A tyrosine on a helix lay at the heart of this site, hydrogen-bonded to the backbone of a nanobody's CDR3 loop and pressed against one of its leucines. It belonged to the target, a SecC motif-containing protein from Aeromonadaceae. No experiment stood behind this study: structures and binding outcomes alike were computed.

Target sequence: MQCHCDSKQPFPDCCQPFLEGRLEAPDPLTLMRSRYSAYCTGAGEYLVHTWHPDTLEKLDAATLRESGLSTEWLGLNIVFSRGTPADTEGEVEFKVRYREHDRVVLLHERSRFVRFEGRWVYHSGLHNPPKTGPNQPCPCHSGKKYKHCCNRR

Starting nanobody: QVKLQQSGGGLVQPGGSLRLSCAASESLFINNRMGWYRQAPGNQRELVATIYTEDDTNYADSVKGRFTISRDNAKNTVYLQMNNLEPGDTAVYYCNLRKPEFGLVIRRYWGQGTQVTVSS

A model of the two together, with the target as the first chain:
């Protein structure tokens, strides 16, 4: 079975080791992909473990499992990401599609990720973030213009 | 936590009209999807209508042309105008709010239900 996260790799060779606790995500991009797969498979404990406690609020593993499994996820598209294994903060901007009855919903979020107790966790997000202009610095912090970096086809 | 309070149901004769209301306890943002579902005894809950904006609505085939969904953002309220009612419209009607939260959580909120009965 191909992994849910659109890596084109088999699930056992991609997100499954992270969901099962055998590997720890080394950067925000990997964490975002694994968390998307966690929603698709109902891995609620993984979602709680990778969520900053200050922003988790009253969500628990059972609630996250039900939210994920009751949603027909149609795909993940990464717009950009920043954060290396040496960093303590990063971002991932993504688009997710899911089905509601006869309609496809597009969810566009820019998510903040941070180190918490040595591991990467999801902290918070911004829906429908402002569009980055092609001549502006790339939000991945490569030092290049957006059109010459993450917006390059 | 959003709470949805419904009103406006009742008993009506075939061909009659009813208007259902659903008031939200918090502001409704334009990108939140509201909807009406209904459930007759022994059946699964089925979609009746959804709305994002006055120009972005969707209806089940069985109610097109008879039912109109609308929203009043100042009152945090969504409405379902039901005209030319038929006995097949008899059901408990539920208001629904689907609210995407951060981190890919899709929260779903339901109103308490309103009985609509169409009988001769």
């Amino acid at each position: 079975m191909q992994c849910h996260c659109d890596s084109k790799q088999p699930f056992p060779d991609c997100c499954q080791p992270f969901l099962e606790g055998r590997l720890e995500a080394p950067d925000p991009l990997t964490l975002m992909r694994s968390r998307y797969s966690a929603y698709c498979t109902g891995a609620g404990e993984y979602l709680v473990h990778t969520w900053h406690p200050d922003t988790l609020e009253k969500l628990d593993a059972a609630t996250l499992r039900e939210s994920g499994l009751s949603t027909e996820w149609l795909g993940l598209n990464i717009v950009f990401s920043r954060g290396t294994p040496a960093d303590t903060e990063g971002e991932v901007e993504f688009k997710v599609r899911y089905r509601e009855h006869d309609r496809v919903v597009l969810l566009h979020e820019r998510s903040r990720f941070v180190r918490f107790e040595g591991r990467w966790v999801y902290h918070s997000g911004l829906h429908n973030p402002p569009k980055t202009g092609p001549n502006q610095p790339c939000p991945c912090h490569s030092g290049k213009k957006y059109k010459h970096c993450c917006n390059r086809r | 936590q959003v709470k949805l309070q419904q009103s406006g149901g009742g008993l009506v004769q075939p061909g009659g009209s009813l208007r259902l209301s659903c008031a939200a306890s918090e502001s409704l943002f334009i990108n939140n999807r509201m909807g009406w579902y209904r459930q007759a005894p022994g059946n699964q809950r089925e979609l009746v209508a959804t709305i994002y904006t006055e120009d972005d609505t969707n209806y089940a085939d069985s109610v097109k042309g008879r039912f109109t969904i609308s929203r009043d953002n100042a009152k945090n309220t969504v409405y379902l105008q039901m005209n030319n009612l038929e006995p097949g419209d008899t059901a408990v009607y539920y208001c629904n709010l689907r609210k995407p939260e951060f981190g890919l959580v899709i929260r779903r909120y339901w109103g308490q239900g309103t009985q609509v009965t169409v009988s001769s």

Numbering ran sequentially along each chain, without an antibody scheme. All mutations were in the nanobody, and each mutant was built on and compared with the baseline, the best design up to that point.

## Mutant 1: positions 29 and 52

The mutations were F to N at position 29 in CDR1 and Y to W at position 52 in CDR2. F29 had no steady contact, while Y52 lay against target R103. The variant showed better predicted binding and became the baseline. N29 stayed unengaged, but W52 covered target E100, R103 and V105. The broader ring probably outweighed lost contacts with target H101 and H127, although it was not tested alone.

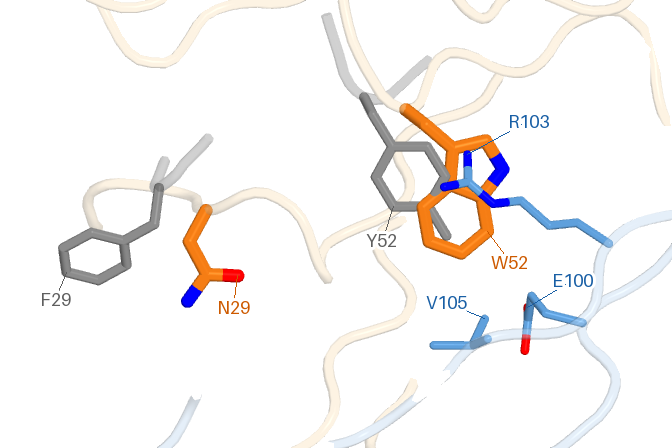
Y to W at 52 and F to N at 29, with target E100, R103 and V105 (old side chains gray, new orange, target blue). These views use one predicted model apiece and draw its polar contacts as dashes; only those that persist from model to model count as bonds in the text.

## Mutant 2: positions 58 and 105

N to Q at position 58 altered a CDR2 residue hydrogen-bonded to target D102, and V to W at position 105 replaced a CDR3 residue touching target W51 and L59. Predicted binding stayed put, as did the baseline. Q58 additionally reached target H101 and W105 reached L64, but binder I106 traded target W73 for T71. The extra contacts brought no evident benefit.

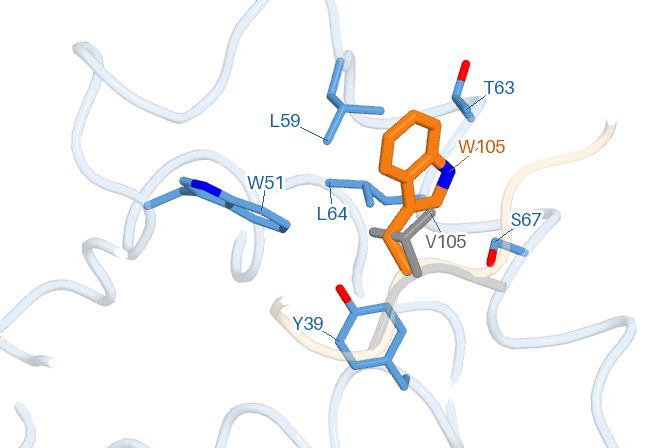
V to W at 105, with target W51, L59 and L64.

## Mutant 3: positions 103 and 104

G to N at position 103 accompanied L to G at position 104. The G103 backbone had hydrogen-bonded to target Y39, E109 and Y122, while L104 nestled among Y36, Y39, F94 and V96. The result was a large loss in predicted affinity, and the pair was discarded. No reliable pose emerged. Removing the leucine plausibly emptied a hydrophobic pocket that anchored the loop.

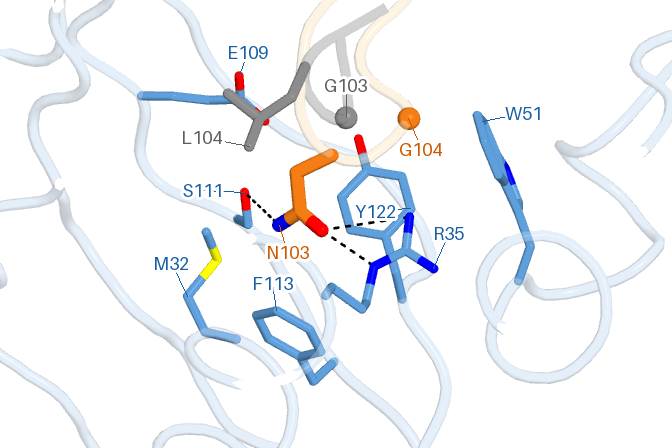
G to N at 103 and L to G at 104, with target R35, E109 and Y122.

## Mutant 4: positions 102 and 105

F to P at position 102 removed a ring lying on target E109, G125, L126 and H127, while V to Y at position 105 replaced the valine beside target W51 and L59. The variant was predicted to bind better and became the baseline. P102 retained G125 and H127, and Y105 spread across target L59, T63, L64 and S67. Proline may have stiffened the loop while tyrosine suited this partly polar surface, but their contributions were not separated.

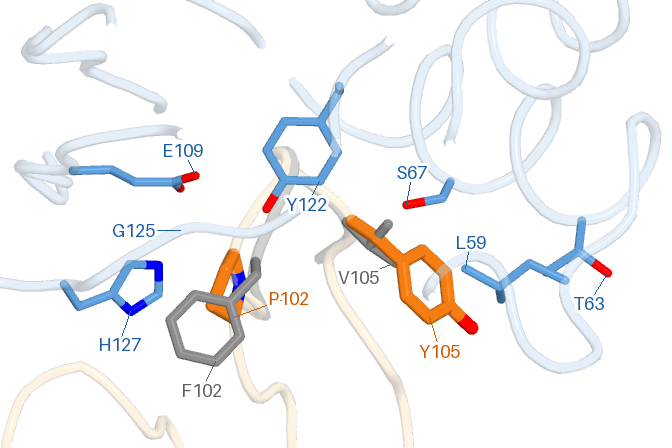
F to P at 102 and V to Y at 105, with target L59, T63, S67, G125 and H127.

## Mutant 5: positions 30 and 108

I to Q at position 30 and R to Y at position 108 changed residues that only grazed target R103 and S70, respectively. Modelled binding was essentially unchanged, and neither was kept. Q30 remained marginal and Y108 found no steady partner, though binder R98 gained a hydrogen bond to target T71. Both side chains seemed too peripheral to matter much.

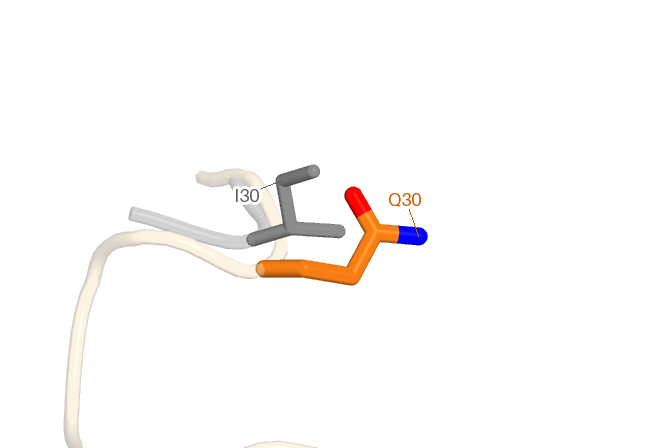
I to Q at 30, with no target residue near enough to draw.

## Mutant 6: positions 101 and 103

E to L at position 101 changed a residue brushing target E109 and H127. G to L at position 103 added a side chain where the backbone met target Y39, E109 and Y122. Predicted binding fell sharply, so the baseline stood. L101 stayed marginal, while L103 pressed against target M32, F94, S111, F113 and Y122, losing the backbone bond to Y122. Hydrophobic bulk probably disturbed a close polar fit.

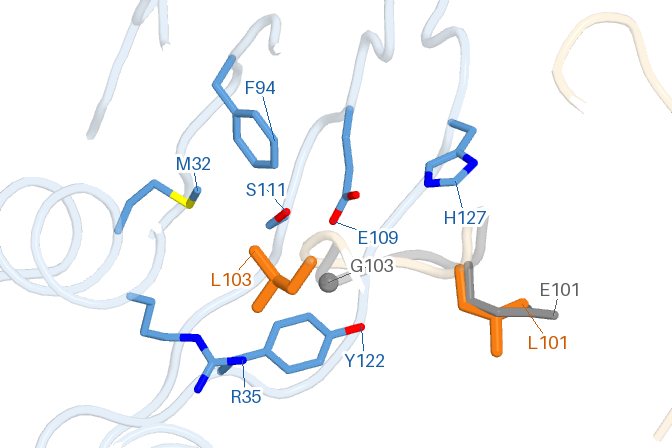
G to L at 103 and E to L at 101, with target M32, F94, E109, Y122 and H127.

## Mutant 7: positions 105 and 106

Y to S at position 105 removed the ring from the target's L59 and L64 patch. I to W at position 106 enlarged a residue packed against target T71, W73 and Y98, its backbone bonded to S67. Computed affinity suffered a large loss, and both were dropped. The complex could not be placed with confidence. Lost packing at 105, crowding at 106, or both might have been responsible.

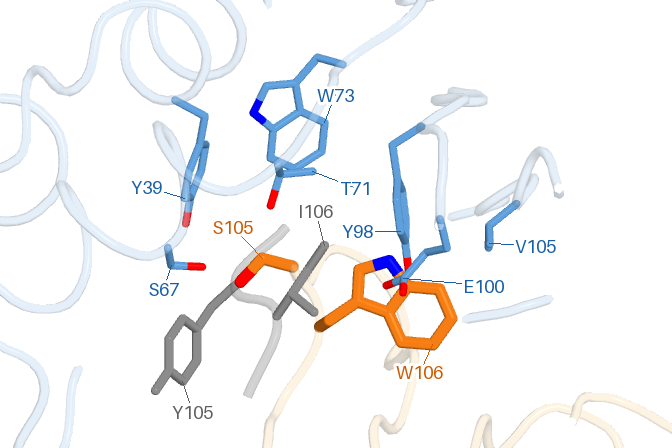
Y to S at 105 and I to W at 106, laid onto the earlier pose, with target S67, T71, W73 and Y98.

## Mutant 8: positions 33 and 104

R to K at position 33 altered a CDR1 salt bridge to target E100, and L to I at position 104 reshaped the residue among target Y39, F94 and V96. The variant was expected to bind about as well and was not adopted. K33 kept the bridge, and I104 settled against target Y36, Y39, W73, F94 and L107. Preserving charge and hydrophobic volume apparently sufficed.

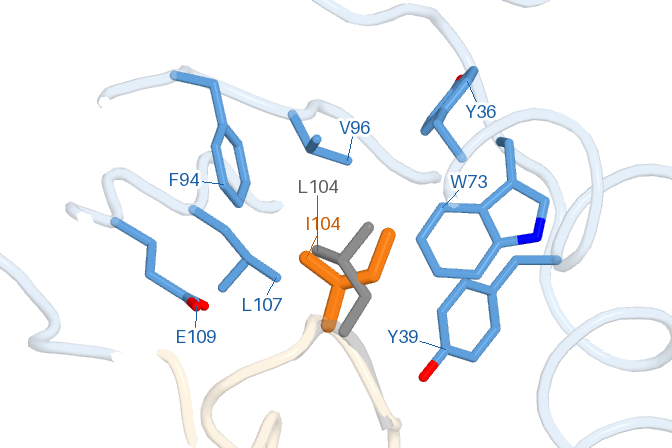
L to I at 104, with target Y36, Y39, W73, F94 and L107.

## Mutant 9: positions 102 and 105

P to R at position 102 was paired with Y to S at position 105. The proline had rested on target G125 and H127, the tyrosine on L59, T63, L64 and S67. The variant showed poorer predicted binding and was set aside. R102 reached target W51 and T55 and formed a salt bridge with E57, but S105 made only glancing contact and binder G103 lost its bond to target E109. The new bridge seemingly could not compensate.

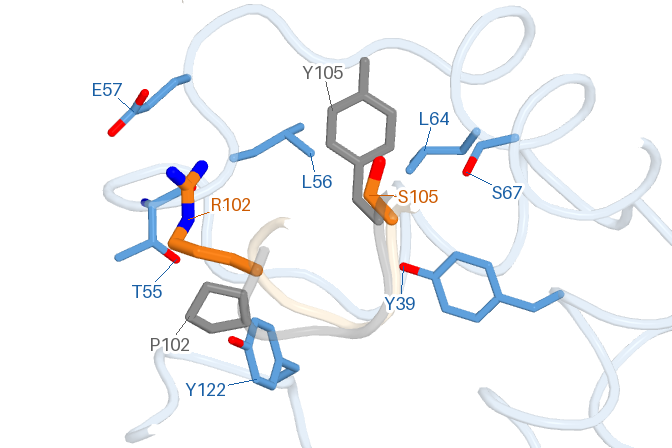
P to R at 102 and Y to S at 105, with target T55, E57, L64 and S67.

## Mutant 10: positions 30 and 103

I to F at position 30 replaced a residue skimming target R103, and G to F at position 103 replaced the glycine bonded to target Y39, E109 and Y122. Predicted binding went down, leaving the baseline in place. F30 touched target N128, while F103 lodged against M32, R35, F94, F113 and Y122. As with leucine, the backbone bond to Y122 disappeared, suggesting that added packing came at the expense of loop placement.

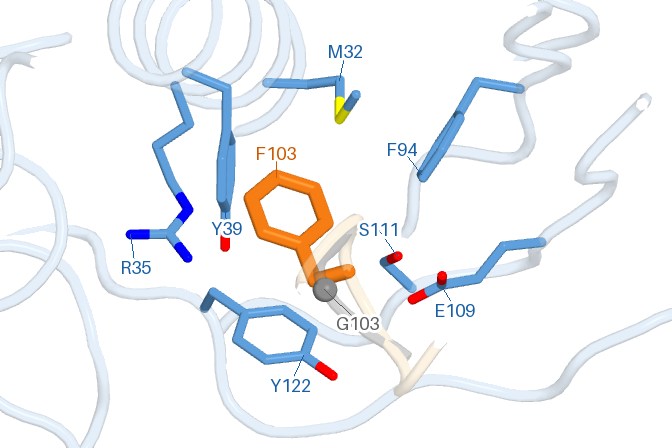
G to F at 103, with target M32, R35, F94 and Y122.

## Mutant 11: positions 103 and 104

G to P at position 103 and L to K at position 104 changed the backbone-bonded glycine and the leucine packed on target Y39, F94 and V96. Predicted affinity showed a large loss, and neither was retained. No dependable pose was found. Proline lacks a backbone NH to donate, and lysine would bring charge into a hydrophobic pocket, so either could have been at fault.

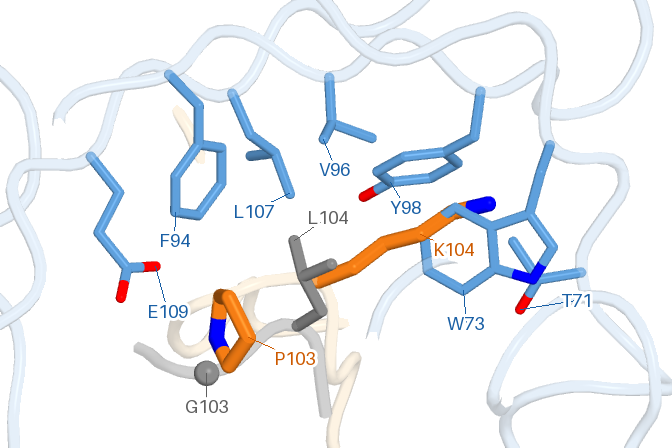
L to K at 104 and G to P at 103, laid onto the earlier pose, with target W73, F94, V96 and E109.

## Mutant 12: positions 103 and 106

G to N at position 103 again changed the glycine bonded to target Y39, E109 and Y122, now with I to L at position 106, beside target T71, W73 and Y98. The variant was predicted to bind about as well, so the baseline remained. L106 preserved the isoleucine's contacts. N103 also lost the backbone bond to Y122, but its side chain hydrogen-bonded to target R35 and S111, perhaps compensating. This tolerance pointed to the missing leucine as the likelier problem in mutant 3.

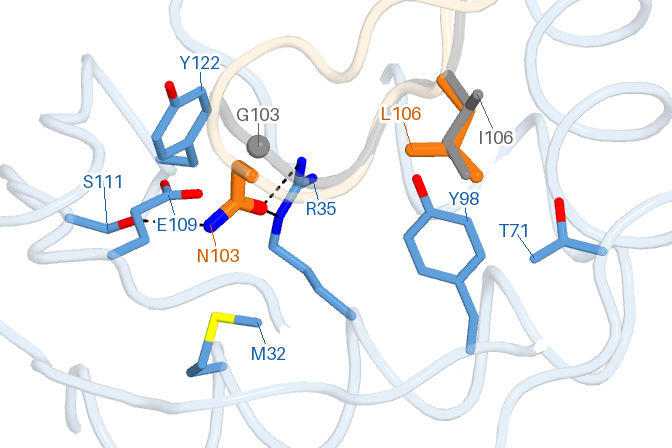
G to N at 103 and I to L at 106, with target R35, S111, T71 and Y98.

## Mutant 13: positions 33 and 54

R to V at position 33 removed a salt bridge to target E100, and E to D at position 54 shortened a CDR2 residue with no steady partner. The variant showed far better predicted binding and became the baseline. V33 packed on target E100 and H101, and D54 formed a salt bridge with R103. Binder L47 and T50 also met target H101, while the I30 backbone bonded to R103. The smaller side chains may together have let this target loop sit closer.

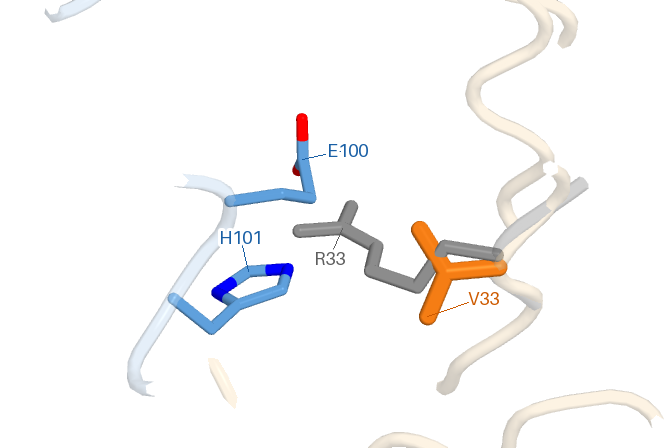
R to V at 33, with target E100 and H101.

## Mutant 14: positions 54 and 103

D to E at position 54 lengthened the acid paired with target R103, and G to T at position 103 replaced the glycine bonded to target Y39, E109 and Y122. Modelled binding dropped steeply, and both were rejected. E54 kept the salt bridge. T103 hydrogen-bonded to target R35 but lost the backbone bond to E109. Threonine's branching may have strained the loop, though the longer acid could have shared the cost.

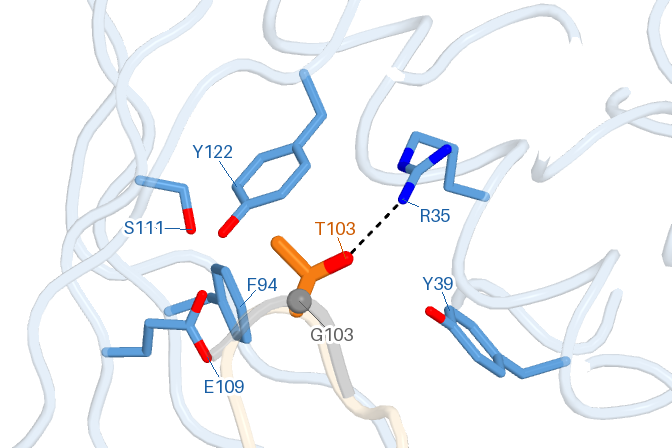
G to T at 103, with target R35, Y39, E109 and Y122.

## Mutant 15: positions 52 and 105

W to Y at position 52 shrank the ring on target E100, R103 and V105, while Y to W at position 105 enlarged the one on L59, T63, L64 and S67. The computed loss in affinity was large, and the baseline held. Y52 bonded to the target's E100 backbone but gave up V105. W105 exchanged target T63 and S67 for Y39 and W51, and binder I106 lost target W73. Each swap probably undid part of an earlier gain.

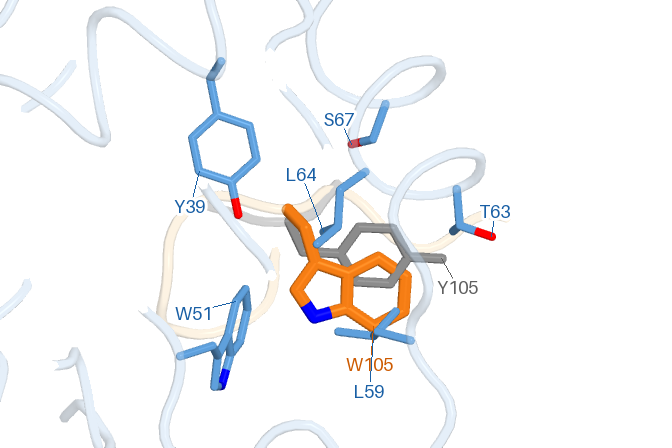
Y to W at 105, with target Y39, W51, L59 and L64.

## Mutant 16: positions 56 and 101

D to Y at position 56 removed a salt bridge to target R103, and E to R at position 101 reversed a charge at the fringe of target E109 and H127. The variant was expected to bind about as well and was not carried forward. Y56 packed on target R103, while R101 bonded to the T55 backbone and paired with E57. One salt bridge may simply have offset another.

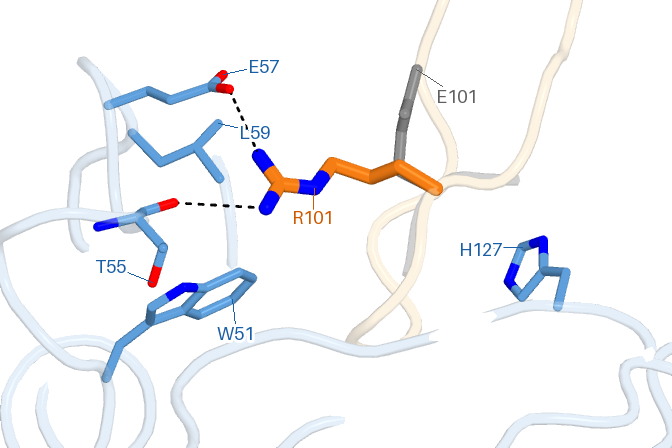
E to R at 101, with target T55 and E57.

## What the target asked of a binder

The best design was mutant 13, carrying N29, V33, W52, D54, P102 and Y105. It was predicted to bind far better than the starting nanobody, through a confidently modelled interface.

Final nanobody: QVKLQQSGGGLVQPGGSLRLSCAASESLNINNVMGWYRQAPGNQRELVATIWTDDDTNYADSVKGRFTISRDNAKNTVYLQMNNLEPGDTAVYYCNLRKPEPGLYIRRYWGQGTQVTVSS

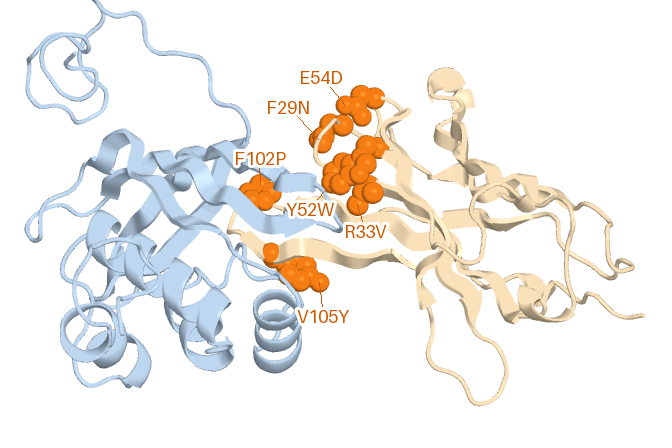
The final complex, target pale blue and nanobody pale orange, with changed side chains as orange spheres.

In CDR3, the predictions favored glycine at 103, its backbone bonded to target Y39, E109 and Y122, with asparagine the only substitute tolerated. They favored leucine or isoleucine at 104 and 106 against the target's aromatic residues, and proline at 102 together with tyrosine at 105. Around target E100, H101 and R103, they favored tryptophan at 52 and the pairing of valine at 33 with aspartate at 54.

The choices to avoid, each seen only in paired mutations, were hydrophobic bulk, threonine or proline at 103, glycine or lysine at 104, serine at 105 and tryptophan at 106. Extra contacts alone did not raise predicted affinity, and the preferred designs kept the CDR3 backbone bonds intact with a hydrophobic anchor beside them.